# Fitting a helical minibinder to a Nealsonbacteria zinc-finger protein

How does a binder cover a shallow patch of alanine and valine when glutamine, asparagine and arginine lie right beside it? Nonpolar side chains favor burial, while polar ones need water or a partner. This is the problem posed by a largely helical site on a transcription factor zinc-finger domain-containing protein from Candidatus Nealsonbacteria. Plausible as they may be, all structures and binding effects here are computed, not measured.

Target sequence: METKGEKEMEPKACEKCGRVLMDGQGVAFCPHCGGLLVAMELCLDPYIRDFVKSLWKWGIRTKMSCEGHLNHGAPYPWVDVPRGQAVRLAQLVARQNRPMLTREIENHNTWVIRPEGSWLRLIPEDRNRPLAKLQEDAVEFGKFLLELPDNWL

Starting binder: MASDEELLRRFREIVKRFRKAIKTITSEEELQEAIKQFLRAFSELLDEVDNDAVLEFLLKEFQRSYYEFQLRRLRR

Predicted starting complex, target first:
């Protein structure tokens, strides 16, 4: 059985300048500014962490992400993905949305893709739900995709 | 000729071809090839889109069409 991508991503982020290196295996210092690179998952908000890691598992690159906040930024979770991965992202999102709907699970949201400048932003379709519920949806989305077997695609 | 209406028409034809192909498929290998052809055709269509509103709409319509396929696959 062949997995998606034969090369493991080891995403890192620079503590000093924030630059992301998606293929960070063997690299300790930021090639841009010399700052220390740390495992990118350590820089992720708790309620979006599994979501972002699931995208990495399936070969989707990410940039900024957020679990959502009531008093600054967006009151919903979101993740930015390069525009060149539009089809791959849409395929993954469509697969995830399907099982949640067929299980008749209350208070779950579908996810949609909105272009944002040079990025695609993955966001909940119904962004007016309470933030805590949207965060629960993001956690469940991430866990579902992390557990999805390779032969499902 | 790549008007918004033409892009939508081409998308509908891509979906129609995909749905027709999967009706006669008898093996997992044939199914994966049909999926690859569907995704390739959609990717080529998106390369011609220069309007973010059209891009967002097509991505949403793709998700809906692909969702319907996945639903049928798991019910069998």
């Amino acid at each position: 059985m062949e997995t998606k991508g034969e090369k493991e991503m080891e995403p890192k982020a620079c503590e000093k300048c924030g630059r992301v290196l998606m293929d960070g295996q063997g690299v300790a210092f930021c090639p841009h500014c010399g700052g220390l690179l740390v495992a990118m998952e350590l820089c992720l908000d708790p309620y979006i962490r599994d979501f972002v890691k699931s995208l990495w598992k399936w070969g989707i690159r990410t940039k900024m992400s957020c679990e959502g906040h009531l008093n600054h930024g967006a009151p919903y979770p979101w993740v930015d993905v390069p525009r060149g991965q539009a089809v791959r992202l849409a395929q993954l999102v469509a697969r995830q949305n399907r099982p949640m709907l067929t299980r008749e699970i209350e208070n779950h949201n579908t996810w949609v893709i909105r272009p944002e400048g040079s990025w695609l932003r993955l966001i909940p379709e119904d962004r007016n739900r309470p933030l805590a519920k949207l965060q629960e949806d993001a956690v469940e989305f991430g866990k579902f995709l992390l557990e999805l077997p390779d032969n499902w695609l | 000729m790549a008007s918004d209406e033409e892009l939508l028409r081409r998308f509908r034809e891509i979906v129609k071809r995909f749905r027709k192909a999967i009706k006669t498929i008898t093996s997992e290998e044939e199914l994966q090839e049909a999926i690859k052809q569907f995704l390739r055709a959609f990717s080529e269509l998106l390369d011609e889109v220069d309007n973010d509103a059209v891009l967002e709409f097509l991505l949403k319509e793709f998700q809906r069409s692909y969702y319907e396929f996945q639903l049928r696959r798991l019910r069998r």

Each mutant is made from, and compared with, the best design so far, called the template. Residues numbered up to 76 below are the binder's; higher numbers are the target's.

## 1. L46M

Leu46, in the binder's second helix, grazes the target's Ala86 and Val87. The mutant underperforms in silico. Met46 packs against Val87, but Leu39 loses its own contact there, so the longer side chain may merely displace a useful neighbor.

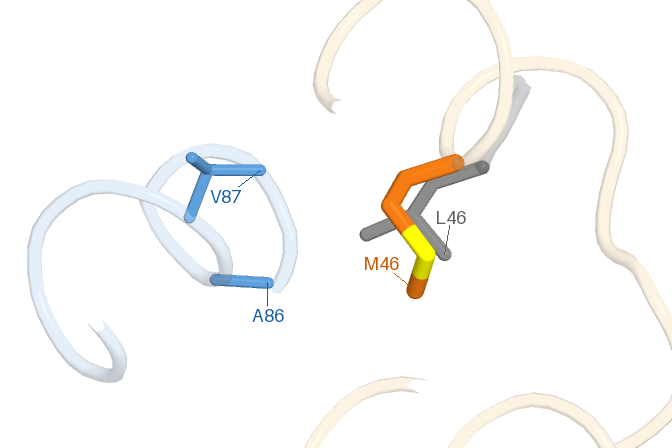
L46M beside Ala86 and Val87, with the old side chain in gray, the new one in orange and target residues in blue. In every panel, a dashed line is a polar contact in that particular model; the text follows the consensus of the predictions, so the two can differ.

## 2. Q32I, Y66L

Gln32 brushes the target's Leu153, while Tyr66, in the third helix, hydrogen-bonds to Gln91 and packs against Gln91 and Ala94. The pair is computed to be unfavorable. Ile32 remains marginal and Leu66 keeps only Ala94. Losing Gln91 is a plausible cost, though neither substitution is isolated.

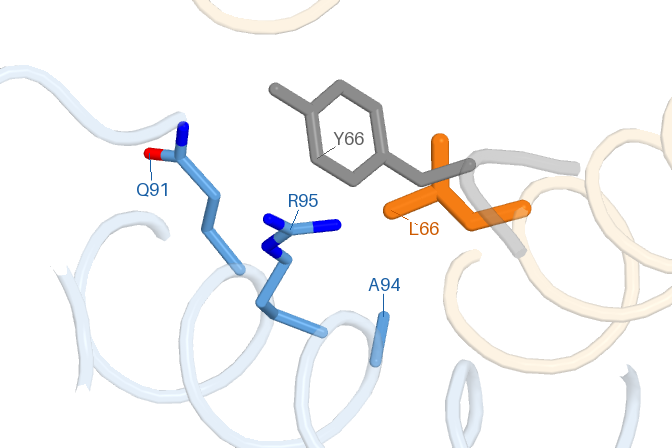
Y66L near the target's Gln91, Ala94 and Arg95.

## 3. Y67L, E68D

Tyr67 rests against the target's Arg98 and Leu101; Glu68 has no lasting contact. This mutant outperforms in silico and becomes the template. Leu67 keeps both partners, Asp68 stays off the interface, and Arg73 reaches Leu153. A compact leucine may seat the helix better, but the credit cannot be divided.

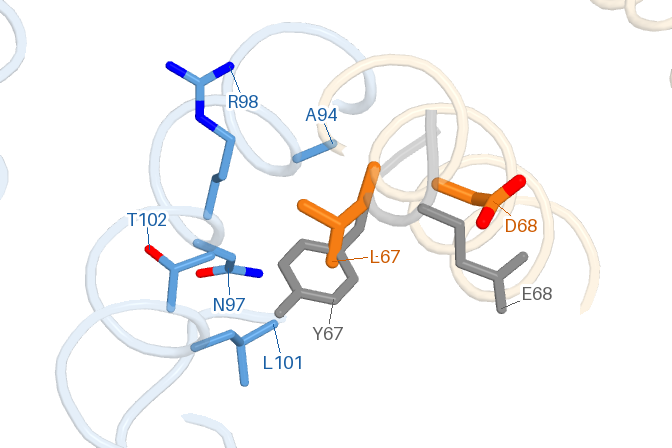
Y67L and E68D with the target's Ala94, Asn97, Arg98, Leu101 and Thr102.

## 4. Q32R

Gln32, in the second helix, only skims Leu153. Arginine is computed to be favorable and is carried forward. It hydrogen-bonds to the target's Asn151 backbone and packs against Asn151 and Leu153. Gln70 gains a hydrogen bond to Arg98, while the Lys60–Glu125 salt bridge lapses. Arginine's reach and positive charge probably suit the target's C-terminal end.

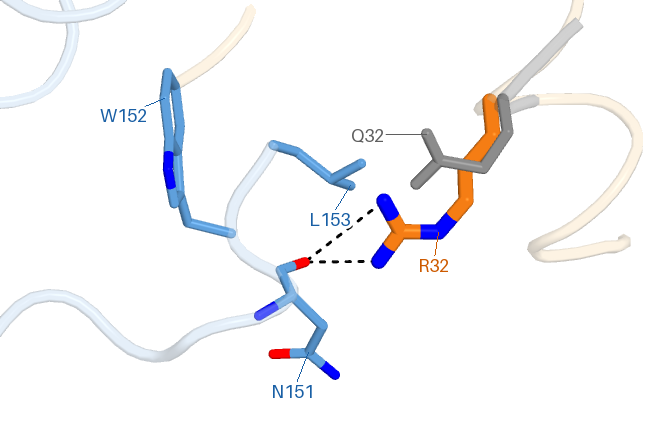
Q32R beside the target's Asn151, Trp152 and Leu153.

## 5. L39D

Leu39 lies against the target's Val87 and Gln91. The mutant underperforms by a wide margin in silico. Asp39 still touches Val87 and hydrogen-bonds to Gln91, but the Tyr66–Gln91 and Arg32–Asn151 hydrogen bonds disappear. Contacts gained elsewhere apparently cannot repay the cost of stripping water from a carboxylate beside valine.

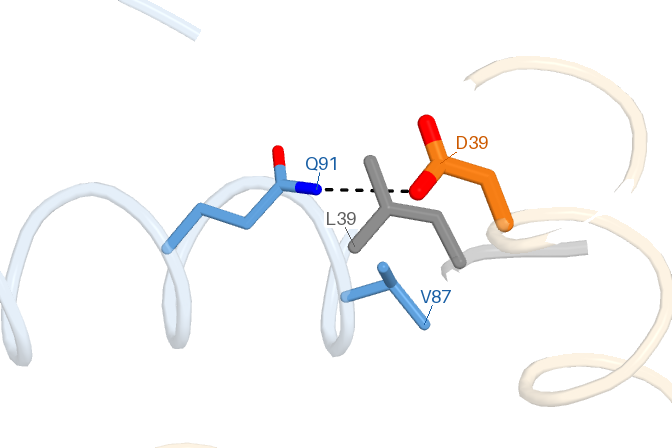
L39D with the target's Val87 and Gln91.

## 6. L39D, D52N

Leu39 covers Val87 and Gln91; Asp52 forms a salt bridge with the target's Arg83 and touches Pro115. Together the substitutions are computed to be strongly unfavorable. Asn52 keeps only Pro115, while Arg83 meets Leu55 and the Val49 backbone instead. Asp39, already costly alone, could account for the result.

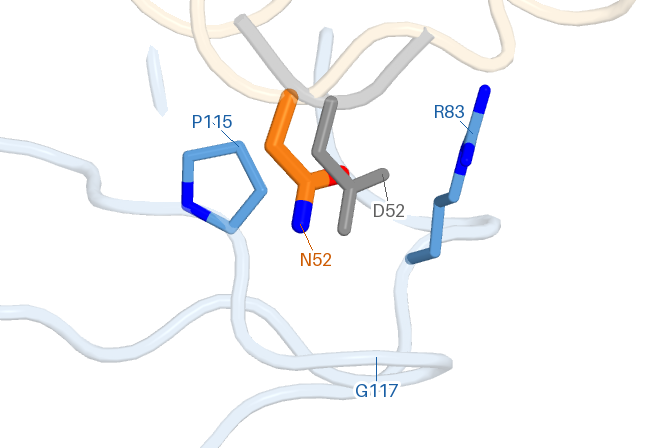
D52N near the target's Arg83, Pro115 and Gly117.

## 7. R32I, F62E, Q70M

Arg32 holds Asn151 and Leu153, and Phe62 covers Ala90 and Gln91. Gln70 touches Arg95 and hydrogen-bonds to Arg98 and the Leu153 backbone. In silico, the mutant underperforms severely. No reliable bound structure emerges. A charge replacing the central phenyl ring is one suspect, but two hydrogen-bonding side chains are removed as well.

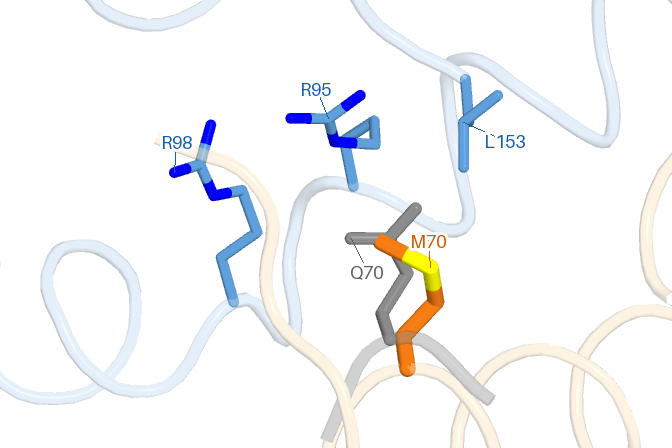
Q70M with the target's Arg95, Arg98 and Leu153.

## 8. L59A, Q63M, R73K

Leu59 packs against the target's Ala86 and Ile113, Gln63 touches Ala90 and Ala94 and hydrogen-bonds to the Trp111 backbone, and Arg73 meets Leu153. The combination is computed to be highly unfavorable, and its placement is uncertain. Alanine may leave a cavity and methionine cannot replace glutamine's hydrogen bonding, though their separate costs are unknown.

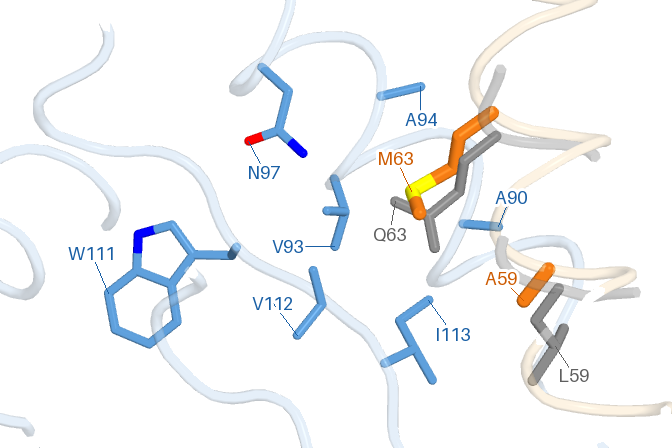
Q63M and L59A with target residues including Ala90, Ala94, Trp111 and Ile113.

## 9. R32Q, S43A, K60I

Arg32 engages Asn151 and Leu153, whereas Ser43 and Lys60 only graze Val87 and Glu125, respectively. The mutant falls far behind the template in silico. Gln32 keeps Leu153 but loses Asn151, Ala43 stays marginal, and Ile60 finds no steady partner. Undoing Q32R probably contributes, perhaps along with removing a positive charge near Glu125.

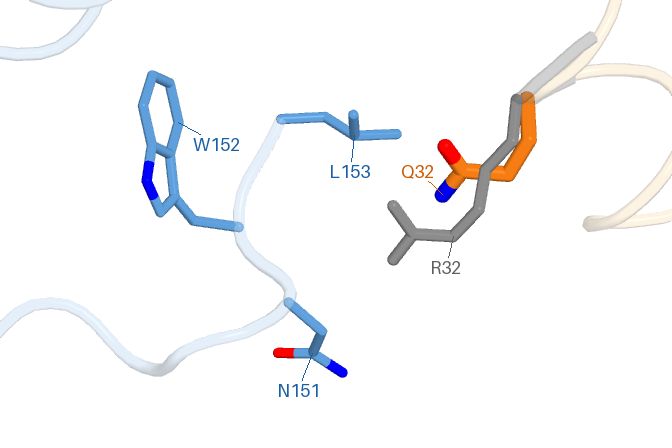
R32Q beside the target's Asn151, Trp152 and Leu153.

## 10. L31Y

Leu31 packs against the target's terminal Leu153. Tyrosine is computed to be unfavorable here. It makes no lasting contact, and the Leu59–Ala86, Gln63–Ala90 and Gln70–Arg95 contacts vanish too, suggesting that the bulkier ring shifts the binder's seating.

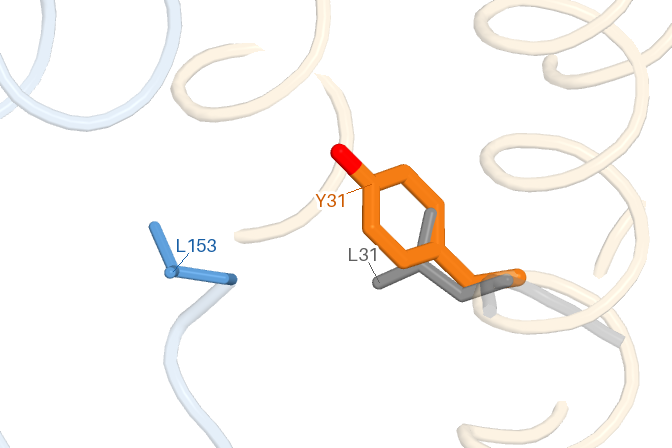
L31Y near the target's Leu153.

## 11. R32E

Arg32 hydrogen-bonds to the Asn151 backbone and leans on Leu153. Reversing its charge makes the mutant underperform badly in silico. Glu32 has no stable partner, and Leu31, Ile35 and Tyr66 all lose Leu153. Glutamate cannot donate that hydrogen bond and may repel the target's terminal carboxylate.

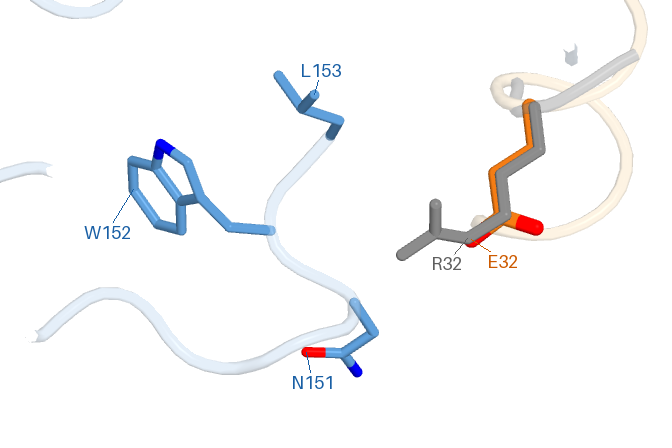
R32E with the target's Asn151, Trp152 and Leu153.

## 12. L39D, Q70L

Leu39 contacts Val87 and Gln91, while Gln70 touches Arg95 and hydrogen-bonds to Arg98 and the Leu153 backbone. The computed effect is very unfavorable. Leu70 packs along both arginines without hydrogen bonds, and Asp39 again sits against Val87. Because L39D is so damaging alone, little can be concluded about Leu70.

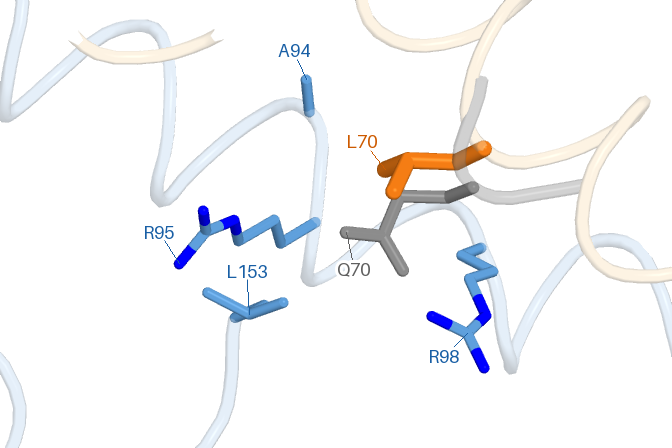
Q70L among the target's Ala94, Arg95, Arg98 and Leu153.

## 13. A21I, D52N, L71D

Ala21, in the first helix, makes no steady target contact. Asp52 pairs with Arg83 and touches Pro115, and Leu71 rests on Arg98. The mutant outperforms in silico, so all three substitutions enter the template.

Ile21 stays off the interface, while Asp71 forms a salt bridge with Arg98. Asn52 keeps Pro115 and gives up Arg83, which now hydrogen-bonds to the Leu46 and Val49 backbones and packs against Leu55. Leu31 and Arg32 lose their hold on the target's tail. The new charge pair and the repositioned Arg83 may both help, but neither is tested alone.

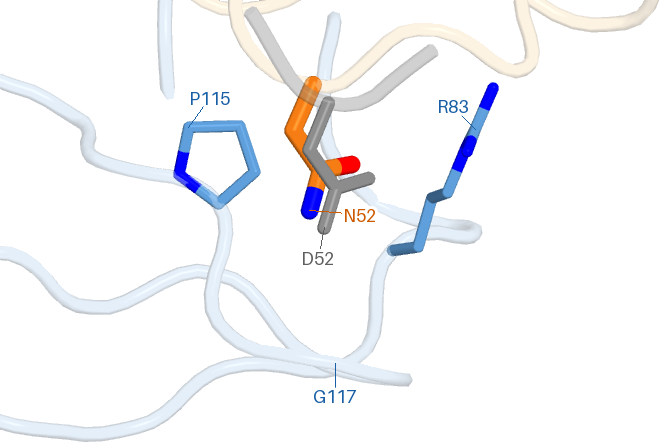
D52N beside the target's Arg83, Pro115 and Gly117.

## 14. Q63N, L67Y

Gln63 now touches Ala94 and hydrogen-bonds to Asn97; Leu67 nestles among Ala94, Arg95, Arg98, Leu101 and Thr102. These substitutions are computed to be unfavorable. Asn63 keeps Asn97 but loses Ala94. Tyr67 hydrogen-bonds to the Asn97 and Arg98 backbones, yet leaves Arg95 and Thr102, and the Lys60–Glu125 and Arg64–Leu101 links break. The result is consistent with leucine fitting better, although the shorter Asn63 may share the blame.

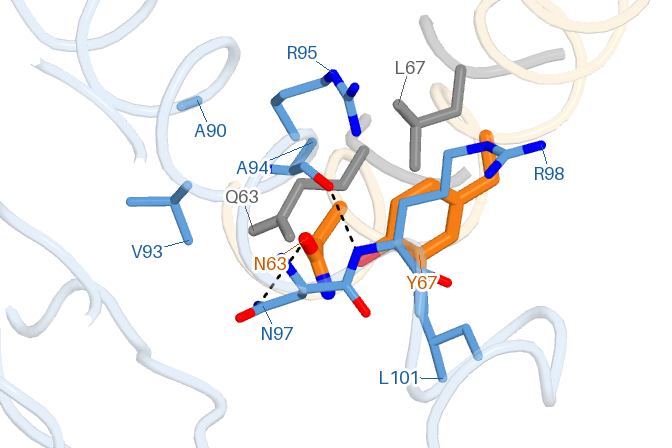
L67Y and Q63N with target residues including Ala94, Asn97, Arg98 and Leu101.

## 15. Y66W

Tyr66 hydrogen-bonds to Gln91 and packs against it and Ala94. Tryptophan is computed to be neutral, and the template stands. Trp66 still touches Gln91, reaches Trp152 and Leu153, and hydrogen-bonds to the Trp152 backbone. These gains seem to balance the lost Gln91 hydrogen bond and Ala94 contact.

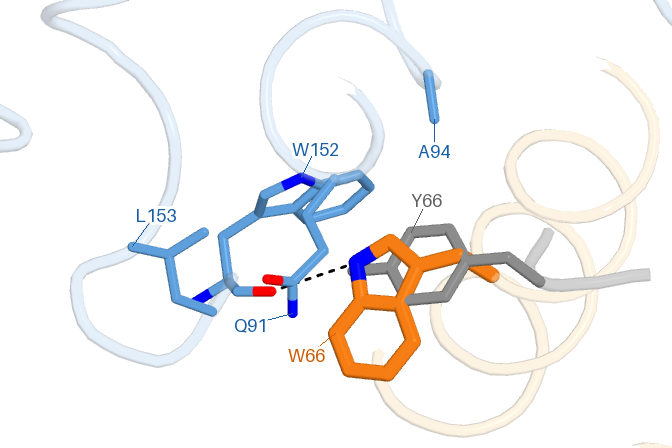
Y66W with the target's Gln91, Ala94, Trp152 and Leu153.

## 16. F42V, R64I, L74F

Phe42 packs against Val87, Arg64 hydrogen-bonds to the Leu101 backbone, and Leu74 touches Trp152. The mutant roughly matches the template in silico and is not adopted. Val42 and Ile64 only brush their partners, while Phe74 keeps Trp152. New Phe62–Val87 and Gln70–Trp152 contacts may compensate.

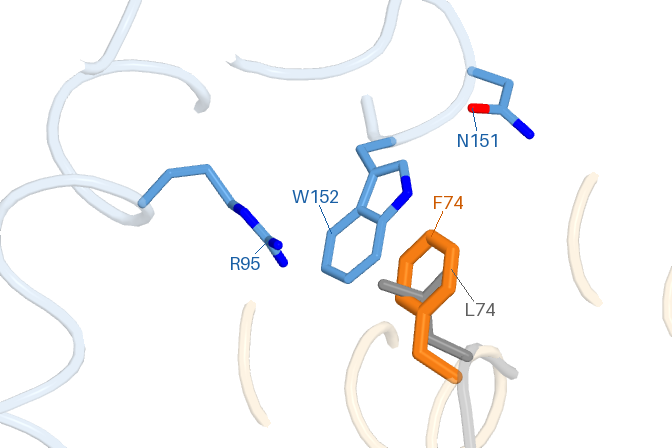
L74F near the target's Arg95, Asn151 and Trp152.

## 17. R32Y

In the present template, Arg32 only grazes Asn151. Tyrosine makes no appreciable computed difference, so arginine stays. Tyr32 just skims Leu153. With the earlier hydrogen bond already gone, there is probably little left to lose here.

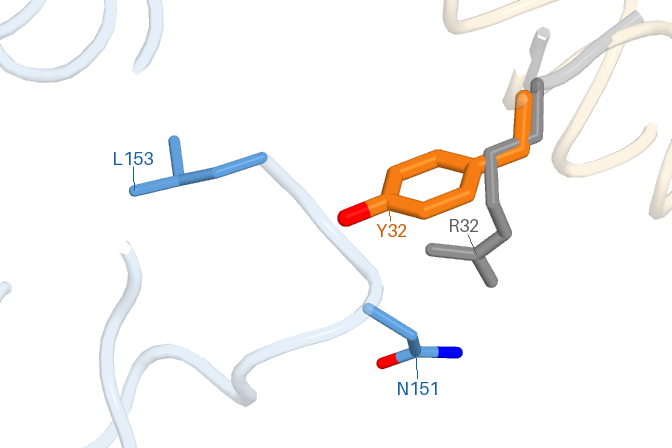
R32Y beside the target's Asn151 and Leu153.

## 18. L39V, L59R, K60Y

Leu39 covers Val87 and Gln91, Leu59 contacts Ala86 and Ile113, and Lys60 pairs with Glu125. The mutant underperforms drastically in silico, with no trustworthy binding geometry. Forcing arginine into a nonpolar spot is a likely cause, but shortening Leu39 and removing the salt bridge may also matter.

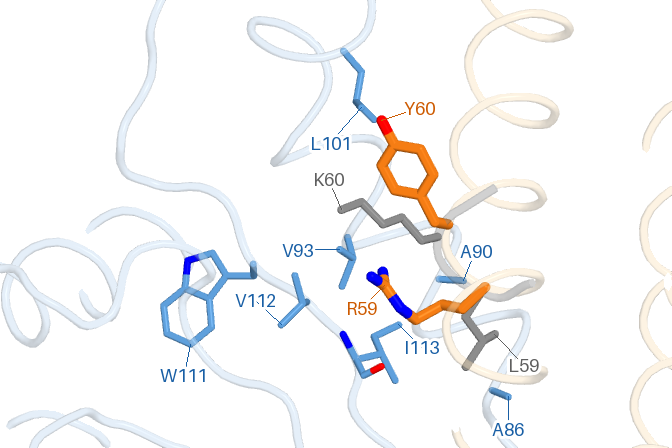
L59R and K60Y, laid onto the earlier design's pose, with target residues including Ala86, Ala90, Leu101 and Ile113.

## 19. F62Y

Phe62 lies over the target's Ala90 and Gln91. Adding one hydroxyl is computed to be sharply unfavorable. Tyr62 keeps both contacts and adds Val87, but the Tyr66–Gln91 hydrogen bond and Leu74–Trp152 contact are lost. The hydroxyl may be buried without a partner; the contacts alone do not explain so large a drop.

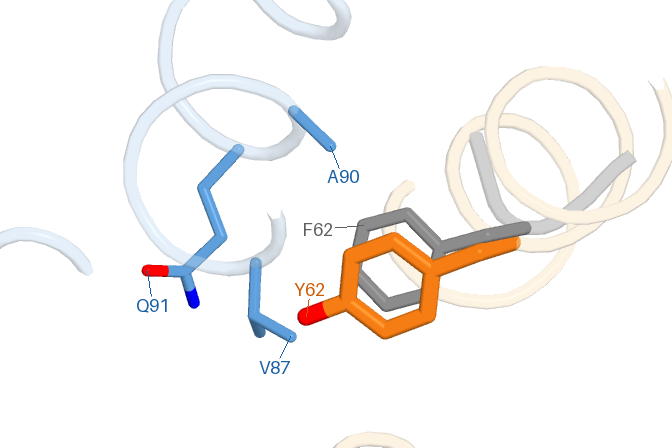
F62Y with the target's Val87, Ala90 and Gln91.

## What the predictions favor

The best design is mutant 13, carrying A21I, Q32R, D52N, Y67L, E68D and L71D. It far outperforms the starting binder in silico, with a confidently modelled interface.

Final binder: MASDEELLRRFREIVKRFRKIIKTITSEEELREAIKQFLRAFSELLDEVDNNAVLEFLLKEFQRSYLDFQDRRLRR

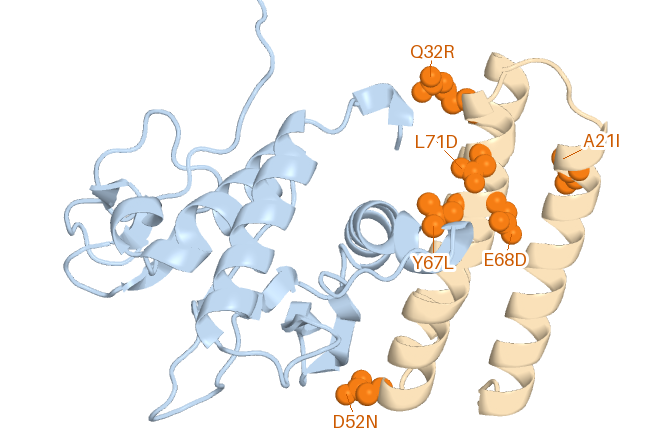
The final complex, with the target in pale blue, the binder in pale orange and side chains that differ from the start as orange spheres.

The predictions favor a nonpolar center: binder Leu39 against target Val87, Phe62 over Ala90 and Gln91, and probably Leu59 against Ala86 and Ile113. Position 66 accepts tyrosine or tryptophan, both aromatic hydrogen-bond donors, and leucine appears to suit position 67 beside Arg98 and Leu101.

Around that center, the best model matches polar groups: Asp71 with Arg98, Lys60 with Glu125, Glu56 with Arg114, Gln63 with Asn97, and binder backbone with Arg83. These pairings are not tested individually. Arginine at position 32 helps while it reaches the target's tail, and tyrosine does as well once that contact fades.

The computed results argue against acids at positions 32 and 39, tyrosine at 31 and 62, and methionine at 46. On this target, a new contact is often predicted to be a poor trade when it brings polarity into the center or dislodges a neighbor.